# Mutating a nanobody against a Thermoleophilaceae DUF4878 protein

The starting design was a 115-residue nanobody (VHH) directed at a DUF4878 domain-containing protein from a Thermoleophilaceae bacterium. All structures and binding outcomes here were computed, and none was measured.

Target sequence: MEGAREAAEGYVQALKDGDGETACELLTRGAVDELEDRTRTDCADSLGALFGAVEGASEDLERLEVTDVNVAGRVATATISGGPGGRVTKELAKEGEEWRLTSPIGG

Starting nanobody: EVQLVESGGGLVQAGESLRLSCAASGSSIENAVPGWYRQPPGKQREGVAAINYDDYAVYAESVKGRFAISKANAKNTVYLQMNSLRPEDTAVYYCKVFLRGVEYWGQGTQVTVSS

A model of the two together, with the target as the first chain:
Amino acid sequence: MEGAREAAEGYVQALKDGDGETACELLTRGAVDELEDRTRTDCADSLGALFGAVEGASEDLERLEVTDVNVAGRVATATISGGPGGRVTKELAKEGEEWRLTSPIGG
Amino acid sequence: EVQLVESGGGLVQAGESLRLSCAASGSSIENAVPGWYRQPPGKQREGVAAINYDDYAVYAESVKGRFAISKANAKNTVYLQMNSLRPEDTAVYYCKVFLRGVEYWGQGTQVTVSS
Repeated sequence: MEGAREAAEGYVQALKDGDGETACELLTRGAVDELEDRTRTDCADSLGALFGAVEGASEDLERLEVTDVNVAGRVATATISGGPGGRVTKELAKEGEEWRLTSPIGG
Repeated sequence: EVQLVESGGGLVQAGESLRLSCAASGSSIENAVPGWYRQPPGKQREGVAAINYDDYAVYAESVKGRFAISKANAKNTVYLQMNSLRPEDTAVYYCKVFLRGVEYWGQGTQVTVSS
């Protein structure tokens, strides 16, 4: 539970910081591969294309918060609130000892 | 090569609405990250809104709650619904699409909001 929450919160914080490299490290290998295949560019640039598009988007990102986390074995869900689309639920999975999101926010 | 053509601009009164369209050709925008930018008179171009392939959208603070970006993959088109327009929204509005690591730009459409 704590590990999955820490991963979800770390991902949100990396987005707030504009740190695409750290955000990508908190995605599963499958999520990174899928994103890079879809966009035909590396993970950090793919994430940056949206969140770097609008100056002042950081105020929207500052409102993002992880509000609920549920763990079931090696899978978890995290509810993220405060964004323009309201609440979203993201899945996490354990890769080795680390919790990682199985898809990016907005993905 | 992707080509973008904006339309829907014009002269309106403050408080009115406009809907801008950006028709893309040359490639599908299904996996792209389209956005709208504007250049007010005498100012630098600024980002207004962007939307990704999963319909996650971001907005400039100055337009939040008034503008809505959307896209229709079937029409290969990106939209900007602009409500409650103000004179400070006066600008040339440009469509941009980020696709396969490349930015493509339209030629712009003028929006003028009179008080």

Residues are numbered sequentially along each chain, without an antibody numbering scheme.

CDR2 lay across a largely hydrophobic surface. Its Y56 touched target L50, F51, P84, I105 and G106, while V58 covered target L50, F51 and V54. Binder N52 hydrogen-bonded to the backbone of target G106, Y53 rested on target L35, R38 and T39, and D54 formed a salt bridge with that arginine.

In CDR1, N31 met target R38, and V33 met target A49 and L50. CDR3 placed F98 against target T41 and A49, and R100 against target R40. Framework K64 paired with target D60.

## I51L

The predicted consequence of I51L was greatly weakened binding. Binder I51 had only grazed target L50, yet the leucine mutant had no reliable pose. The isoleucine may support the shape of CDR2, since its minor contact did not explain the loss.

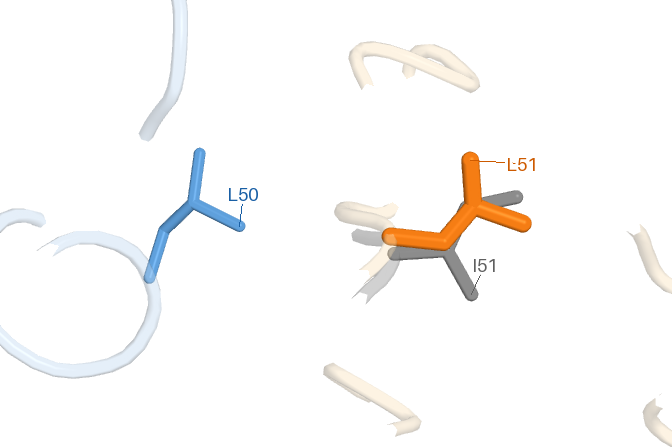
I51L beside target L50, with the old side chain gray, the new one orange and target residues blue. Here and below, any dashes link polar atoms that lie close in one sampled model; a bond that most other predictions lack is treated as absent in the text.

## Y56F + A57G

Against the best design so far, Y56F + A57G was predicted to bind worse. Binder Y56 had filled the patch around target F51 and I105, and A57 had brushed target P84. The mutant could not be placed confidently, perhaps because it lacked the hydroxyl or because glycine loosened the loop.

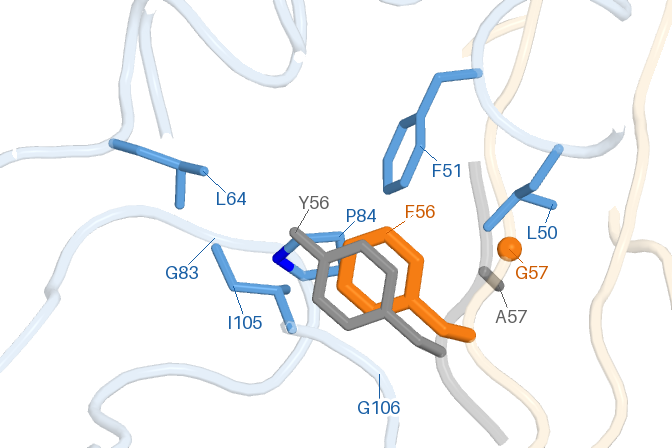
Y56F + A57G near target L50, F51, P84 and I105.

## N31Y + V58I

With N31Y + V58I, the modelled binder gripped the target better, and both mutations were kept. Binder Y31 still lay against target R38, and I58 still covered target L50, F51 and V54. Larger side chains may have filled these sites more fully, though neither was tested alone. Binder G101 also gained a backbone hydrogen bond to target T41, and E61 was no longer close to the like-charged target D60.

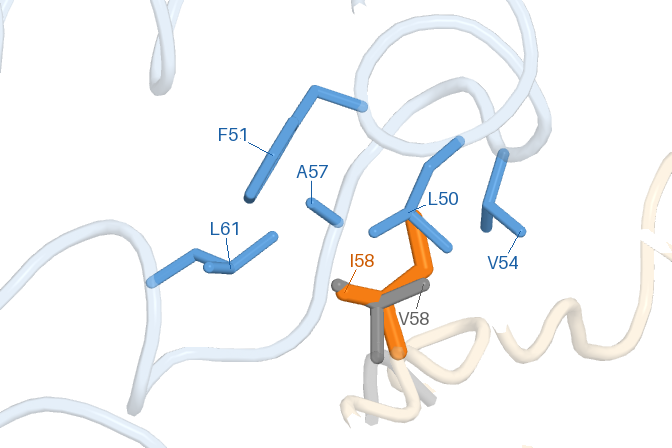
V58I among target L50, F51 and V54.

## Y53F + G101F

Y53F + G101F likely made a much poorer binder than the best design so far. Binder F53 retained the tyrosine's contacts with target L35, R38 and T39. F101 leaned on target T41 but lacked the glycine's backbone hydrogen bond. Losing that bond or the Y53 hydroxyl could have been responsible.

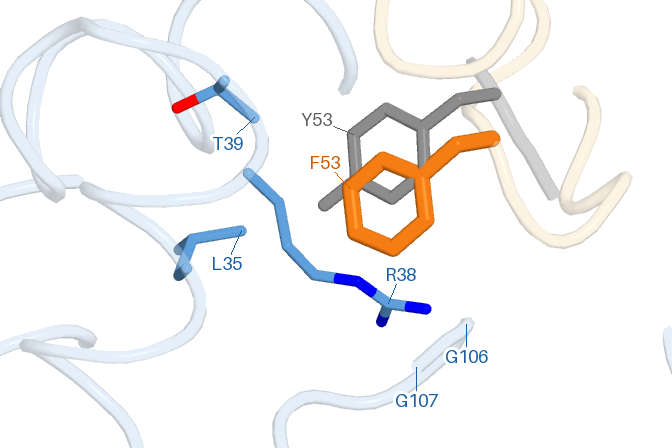
Y53F beside target L35, R38 and T39.

## I51F + D54Y

I51F + D54Y yielded a far looser binder in the prediction. Binder I51 had skimmed target L50, and D54 by then rested on target G106. With aromatic rings at both positions, no dependable pose emerged. As with I51L, disturbed support for CDR2 was a possible cause.

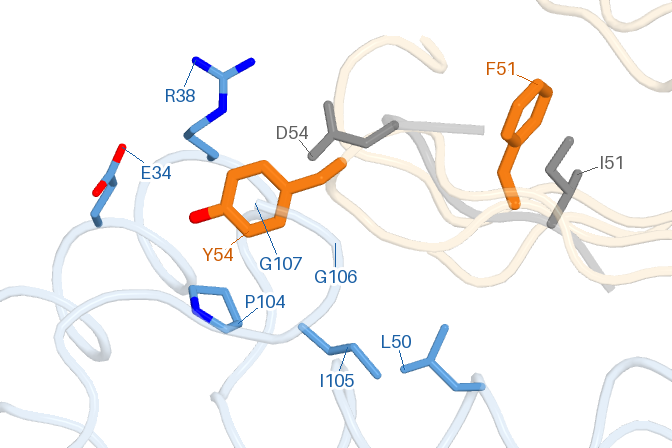
I51F + D54Y near target R38, L50 and G106.

## N52F + F98L

The computed consequence of N52F + F98L was roughly preserved binding, and the pair was not adopted. Binder N52 had touched target L50, whereas F52 also reached target L35, S46, L47 and I105. L98 kept the phenylalanine's contacts with target T41, D45 and A49. Binder Y56 lost target L50, and E61 again approached target D60, so gains and losses may have cancelled.

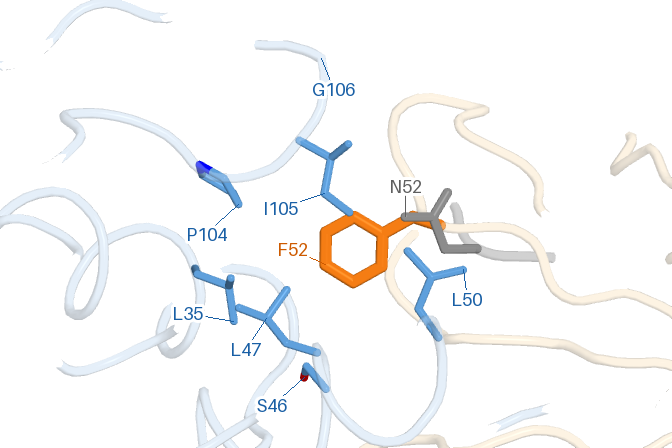
N52F among target L35, S46, L47, L50 and I105.

## Y53R + Y56T

Y53R + Y56T was predicted to bind far worse than the best design so far. It removed the binder's rings from both the target L35–R38–T39 site and the F51–P84–I105 patch, and no convincing pose remained. Arginine may have been repelled by target R38, and threonine was probably too small to replace tyrosine.

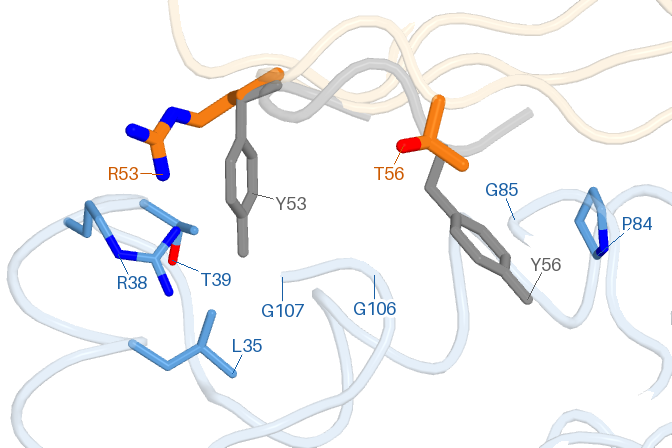
Y53R + Y56T near target L35, R38, T39 and P84.

## V33I + I51Y

With V33I + I51Y, the binder was expected to grip much less well. Binder V33 had sat against target A49 and L50, which I51 barely reached. The mutant's placement was uncertain. Crowding at position 33 was possible, but the result also resembled the earlier replacements of I51.

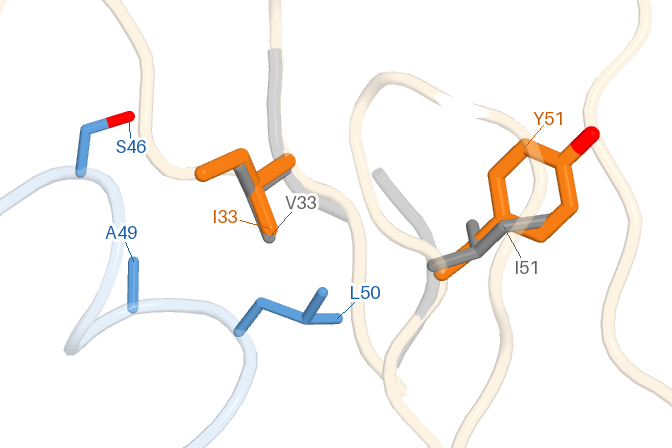
V33I + I51Y laid onto the earlier design's pose, beside target S46, A49 and L50.

## Y53E + Y56F

Y53E + Y56F likely gave a far poorer binder. Binder E53 formed a salt bridge with target R38 but gave up target L35 and T39, while F56 kept all of the tyrosine's partners. The charge pair apparently could not make up for the lost ring at 53, the lost hydroxyl at 56, or both.

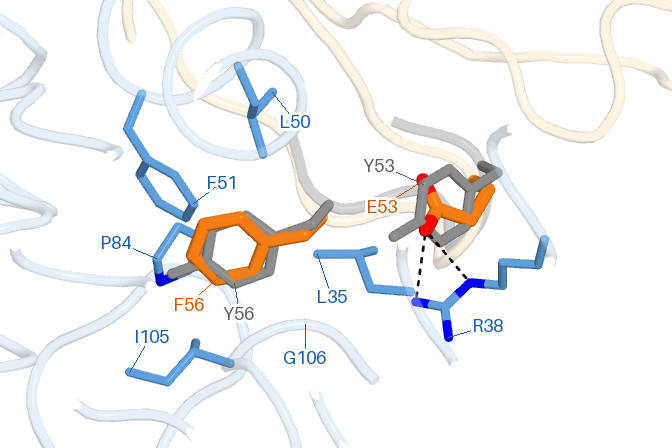
Y53E + Y56F with target L35, R38, L50, F51 and I105.

## Y56W + G101D

Y56W + G101D produced a much looser modelled binder. Binder W56 added contacts with target L15, L61 and L64, but Y53 lost target R38 and T39. D101 kept the backbone hydrogen bond to target T41 while bringing its negative charge near target D45. Repulsion or a shifted CDR2 may have outweighed the extra packing and a new salt bridge from binder D54 to target K90.

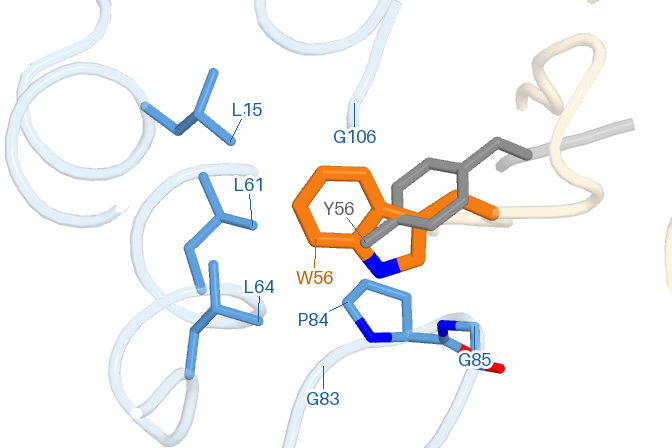
Y56W among target L15, L61, L64 and P84.

## A50D

The predicted consequence of A50D was severely weakened binding. Binder A50 had lightly touched target L50 and A53, and the aspartate mutant had no trustworthy pose. Burying a carboxylate beside these nonpolar residues was probably costly.

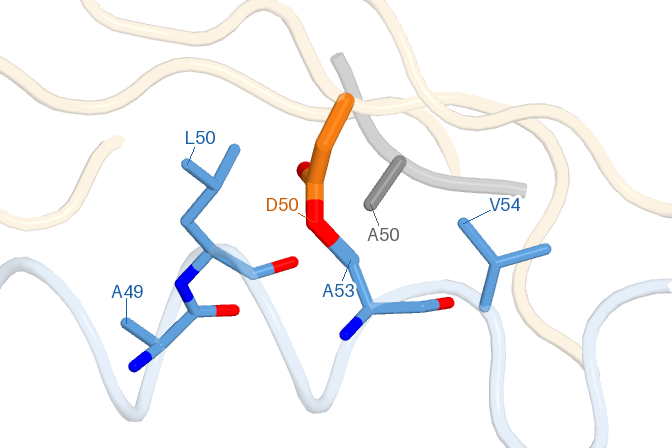
A50D facing target A49, L50, A53 and V54.

## D54R + Y59I

D54R + Y59I was predicted to bind better and became the best design so far. Binder R54 extended the contact with target G106 to G107, despite lying near the positive target R38. I59, like the tyrosine, only brushed target V54 and S58. These small contact changes did not clearly explain the gain.

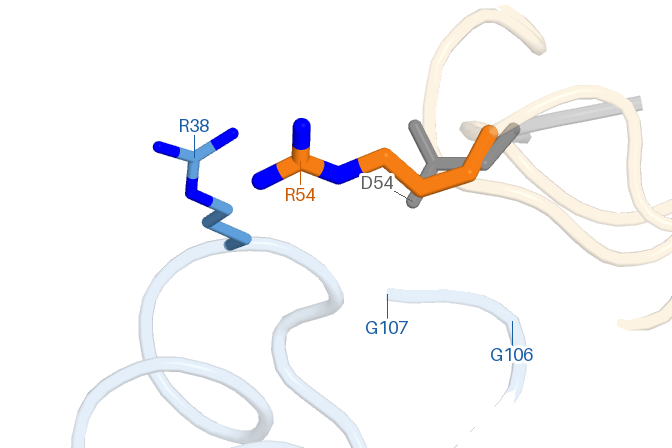
D54R near target R38, G106 and G107.

## F98L

With F98L alone, the modelled binder gripped better, and the mutation was carried forward. Binder L98 met the same target T41, D45 and A49. Binder A50 and A60 now packed against target L50 and V54, respectively, while Y56 lost target L50. The smaller side chain may have let the surfaces settle together, a benefit perhaps masked earlier by N52F.

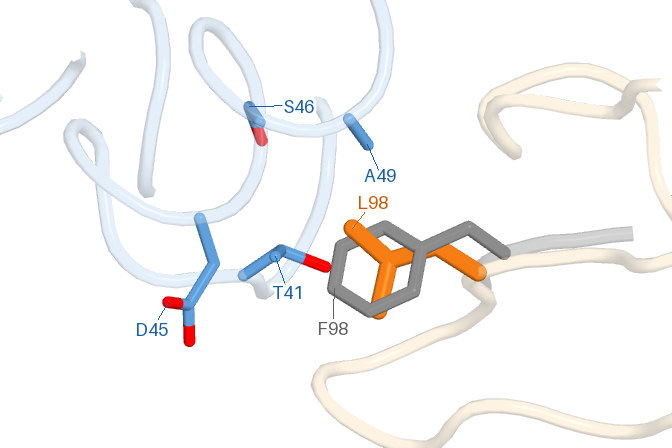
F98L beside target T41, D45, S46 and A49.

## N52Y + R54L

N52Y + R54L was likely a far poorer binder than the best design so far. Binder N52 had touched target L50 and hydrogen-bonded to the backbone of target G106, where R54 also rested. The mutant found no confident pose. Phenylalanine had been accommodated at 52, so bulk alone seemed an incomplete explanation.

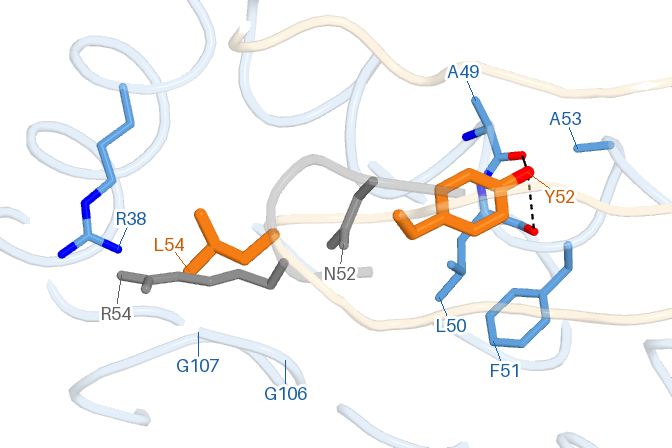
N52Y + R54L near target R38, L50, G106 and G107.

## L98F + G101S

L98F + G101S yielded a much looser predicted binder. Restoring binder F98 kept the same partners, but A50 lost its packing against target L50. S101 lacked the backbone hydrogen bond to target T41 and only skimmed that loop. Undoing F98L probably contributed, and serine may have added to the cost.

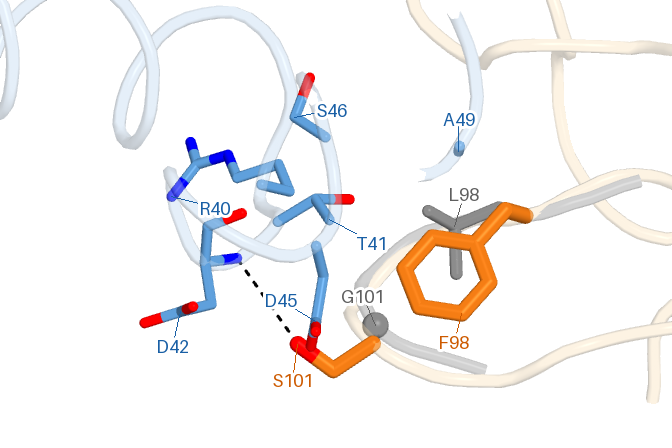
L98F + G101S beside target R40, T41, D45 and A49.

## Y56H + A57I

The computed consequence of Y56H + A57I was sharply weakened binding. Binder H56 touched target L50, F51 and G106 but lost P84 and I105. I57 made no lasting contact, where alanine had brushed target P84. The smaller, more polar ring probably covered this patch less well.

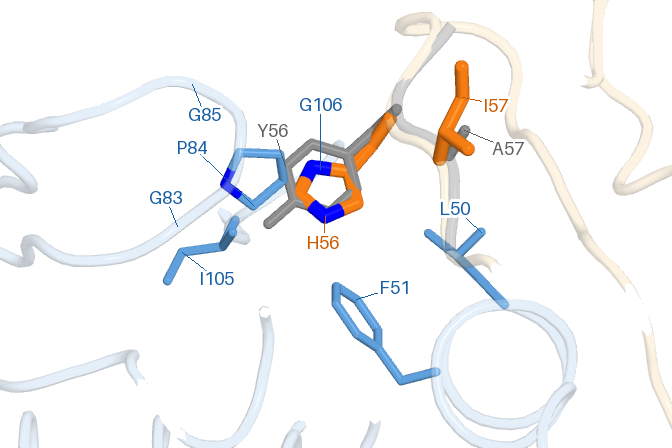
Y56H + A57I near target L50, F51, P84 and I105.

## P34A + I59G

P34A + I59G was predicted to bind better than the best design so far, and both mutations were retained. Binder position 34 made no steady target contact with either side chain. G59 replaced the isoleucine's glancing contacts with a backbone hydrogen bond to target S58. Binder I58 gained target P84, though R54 lost target G106, A60 lost target V54, and E61 lost a hydrogen bond to target E59. Added backbone freedom at either position may have improved the fit.

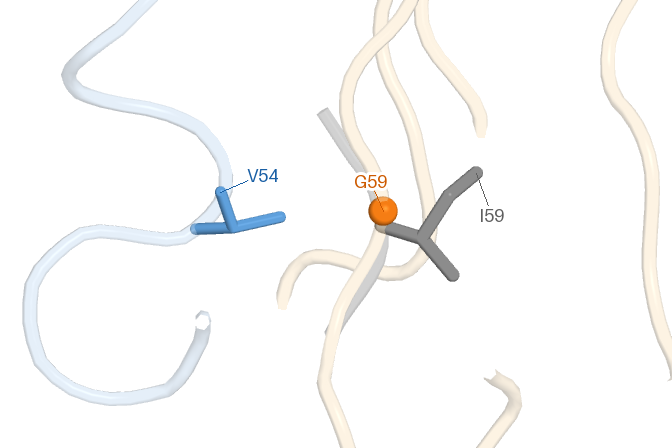
I59G beside target V54.

## I51V + N52P

With I51V + N52P, the binder was expected to grip far worse, and no reliable pose was found. Binder I51 had grazed target L50, and N52 had hydrogen-bonded to target G106. Proline could not donate that bond and may have distorted CDR2, while valine may have supported the loop less well.

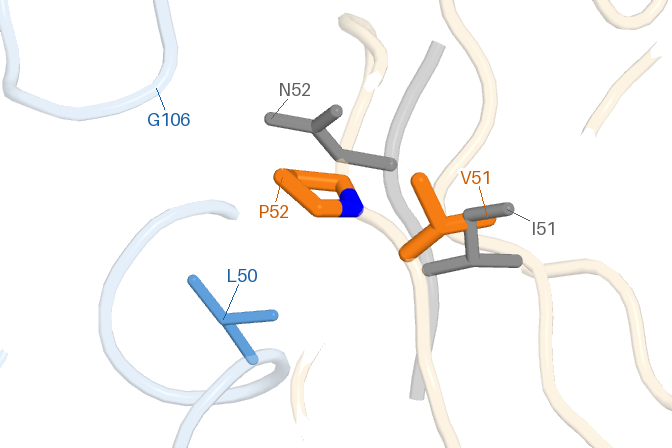
I51V + N52P near target L50 and G106.

## The final design

The best design overall carried N31Y + P34A + D54R + V58I + Y59G + F98L. It was predicted to bind far better than the start, with a confidently modelled interface.

Final nanobody: EVQLVESGGGLVQAGESLRLSCAASGSSIEYAVAGWYRQPPGKQREGVAAINYRDYAIGAESVKGRFAISKANAKNTVYLQMNSLRPEDTAVYYCKVLLRGVEYWGQGTQVTVSS

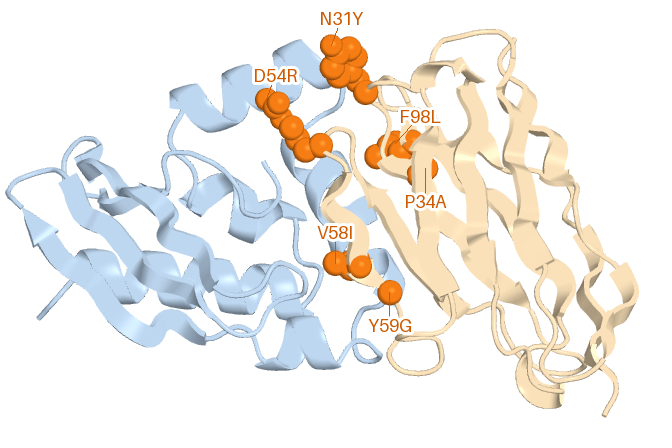
The final complex, with the target pale blue, the binder pale orange and side chains that differ from the start as orange spheres.

## What this target wants

The predictions favored nonpolar coverage of target A49, L50, F51 and V54 by binder V33, a small A50 and I58. Tyrosine was favored at binder 53, against target L35, R38 and T39, and at 56, against target F51, P84 and I105. Every mutant replacing either tyrosine fared worse, although each carried a second mutation. Binder Y31 added another ring beside target R38.

At the target T41–D45–A49 site, leucine was preferred to phenylalanine at binder 98. Polar contacts completed the interface: binder G59 and G101 made backbone hydrogen bonds to target S58 and T41, N52 bonded to target G106, and K64 paired with target D60.

The predictions argued against aspartate at binder 50, against replacing I51 and, from paired mutations only, against giving G101 a side chain. Extra contacts or salt bridges did not by themselves improve predicted binding, and the favored designs kept the CDR2 tyrosines and their apparent supports in place.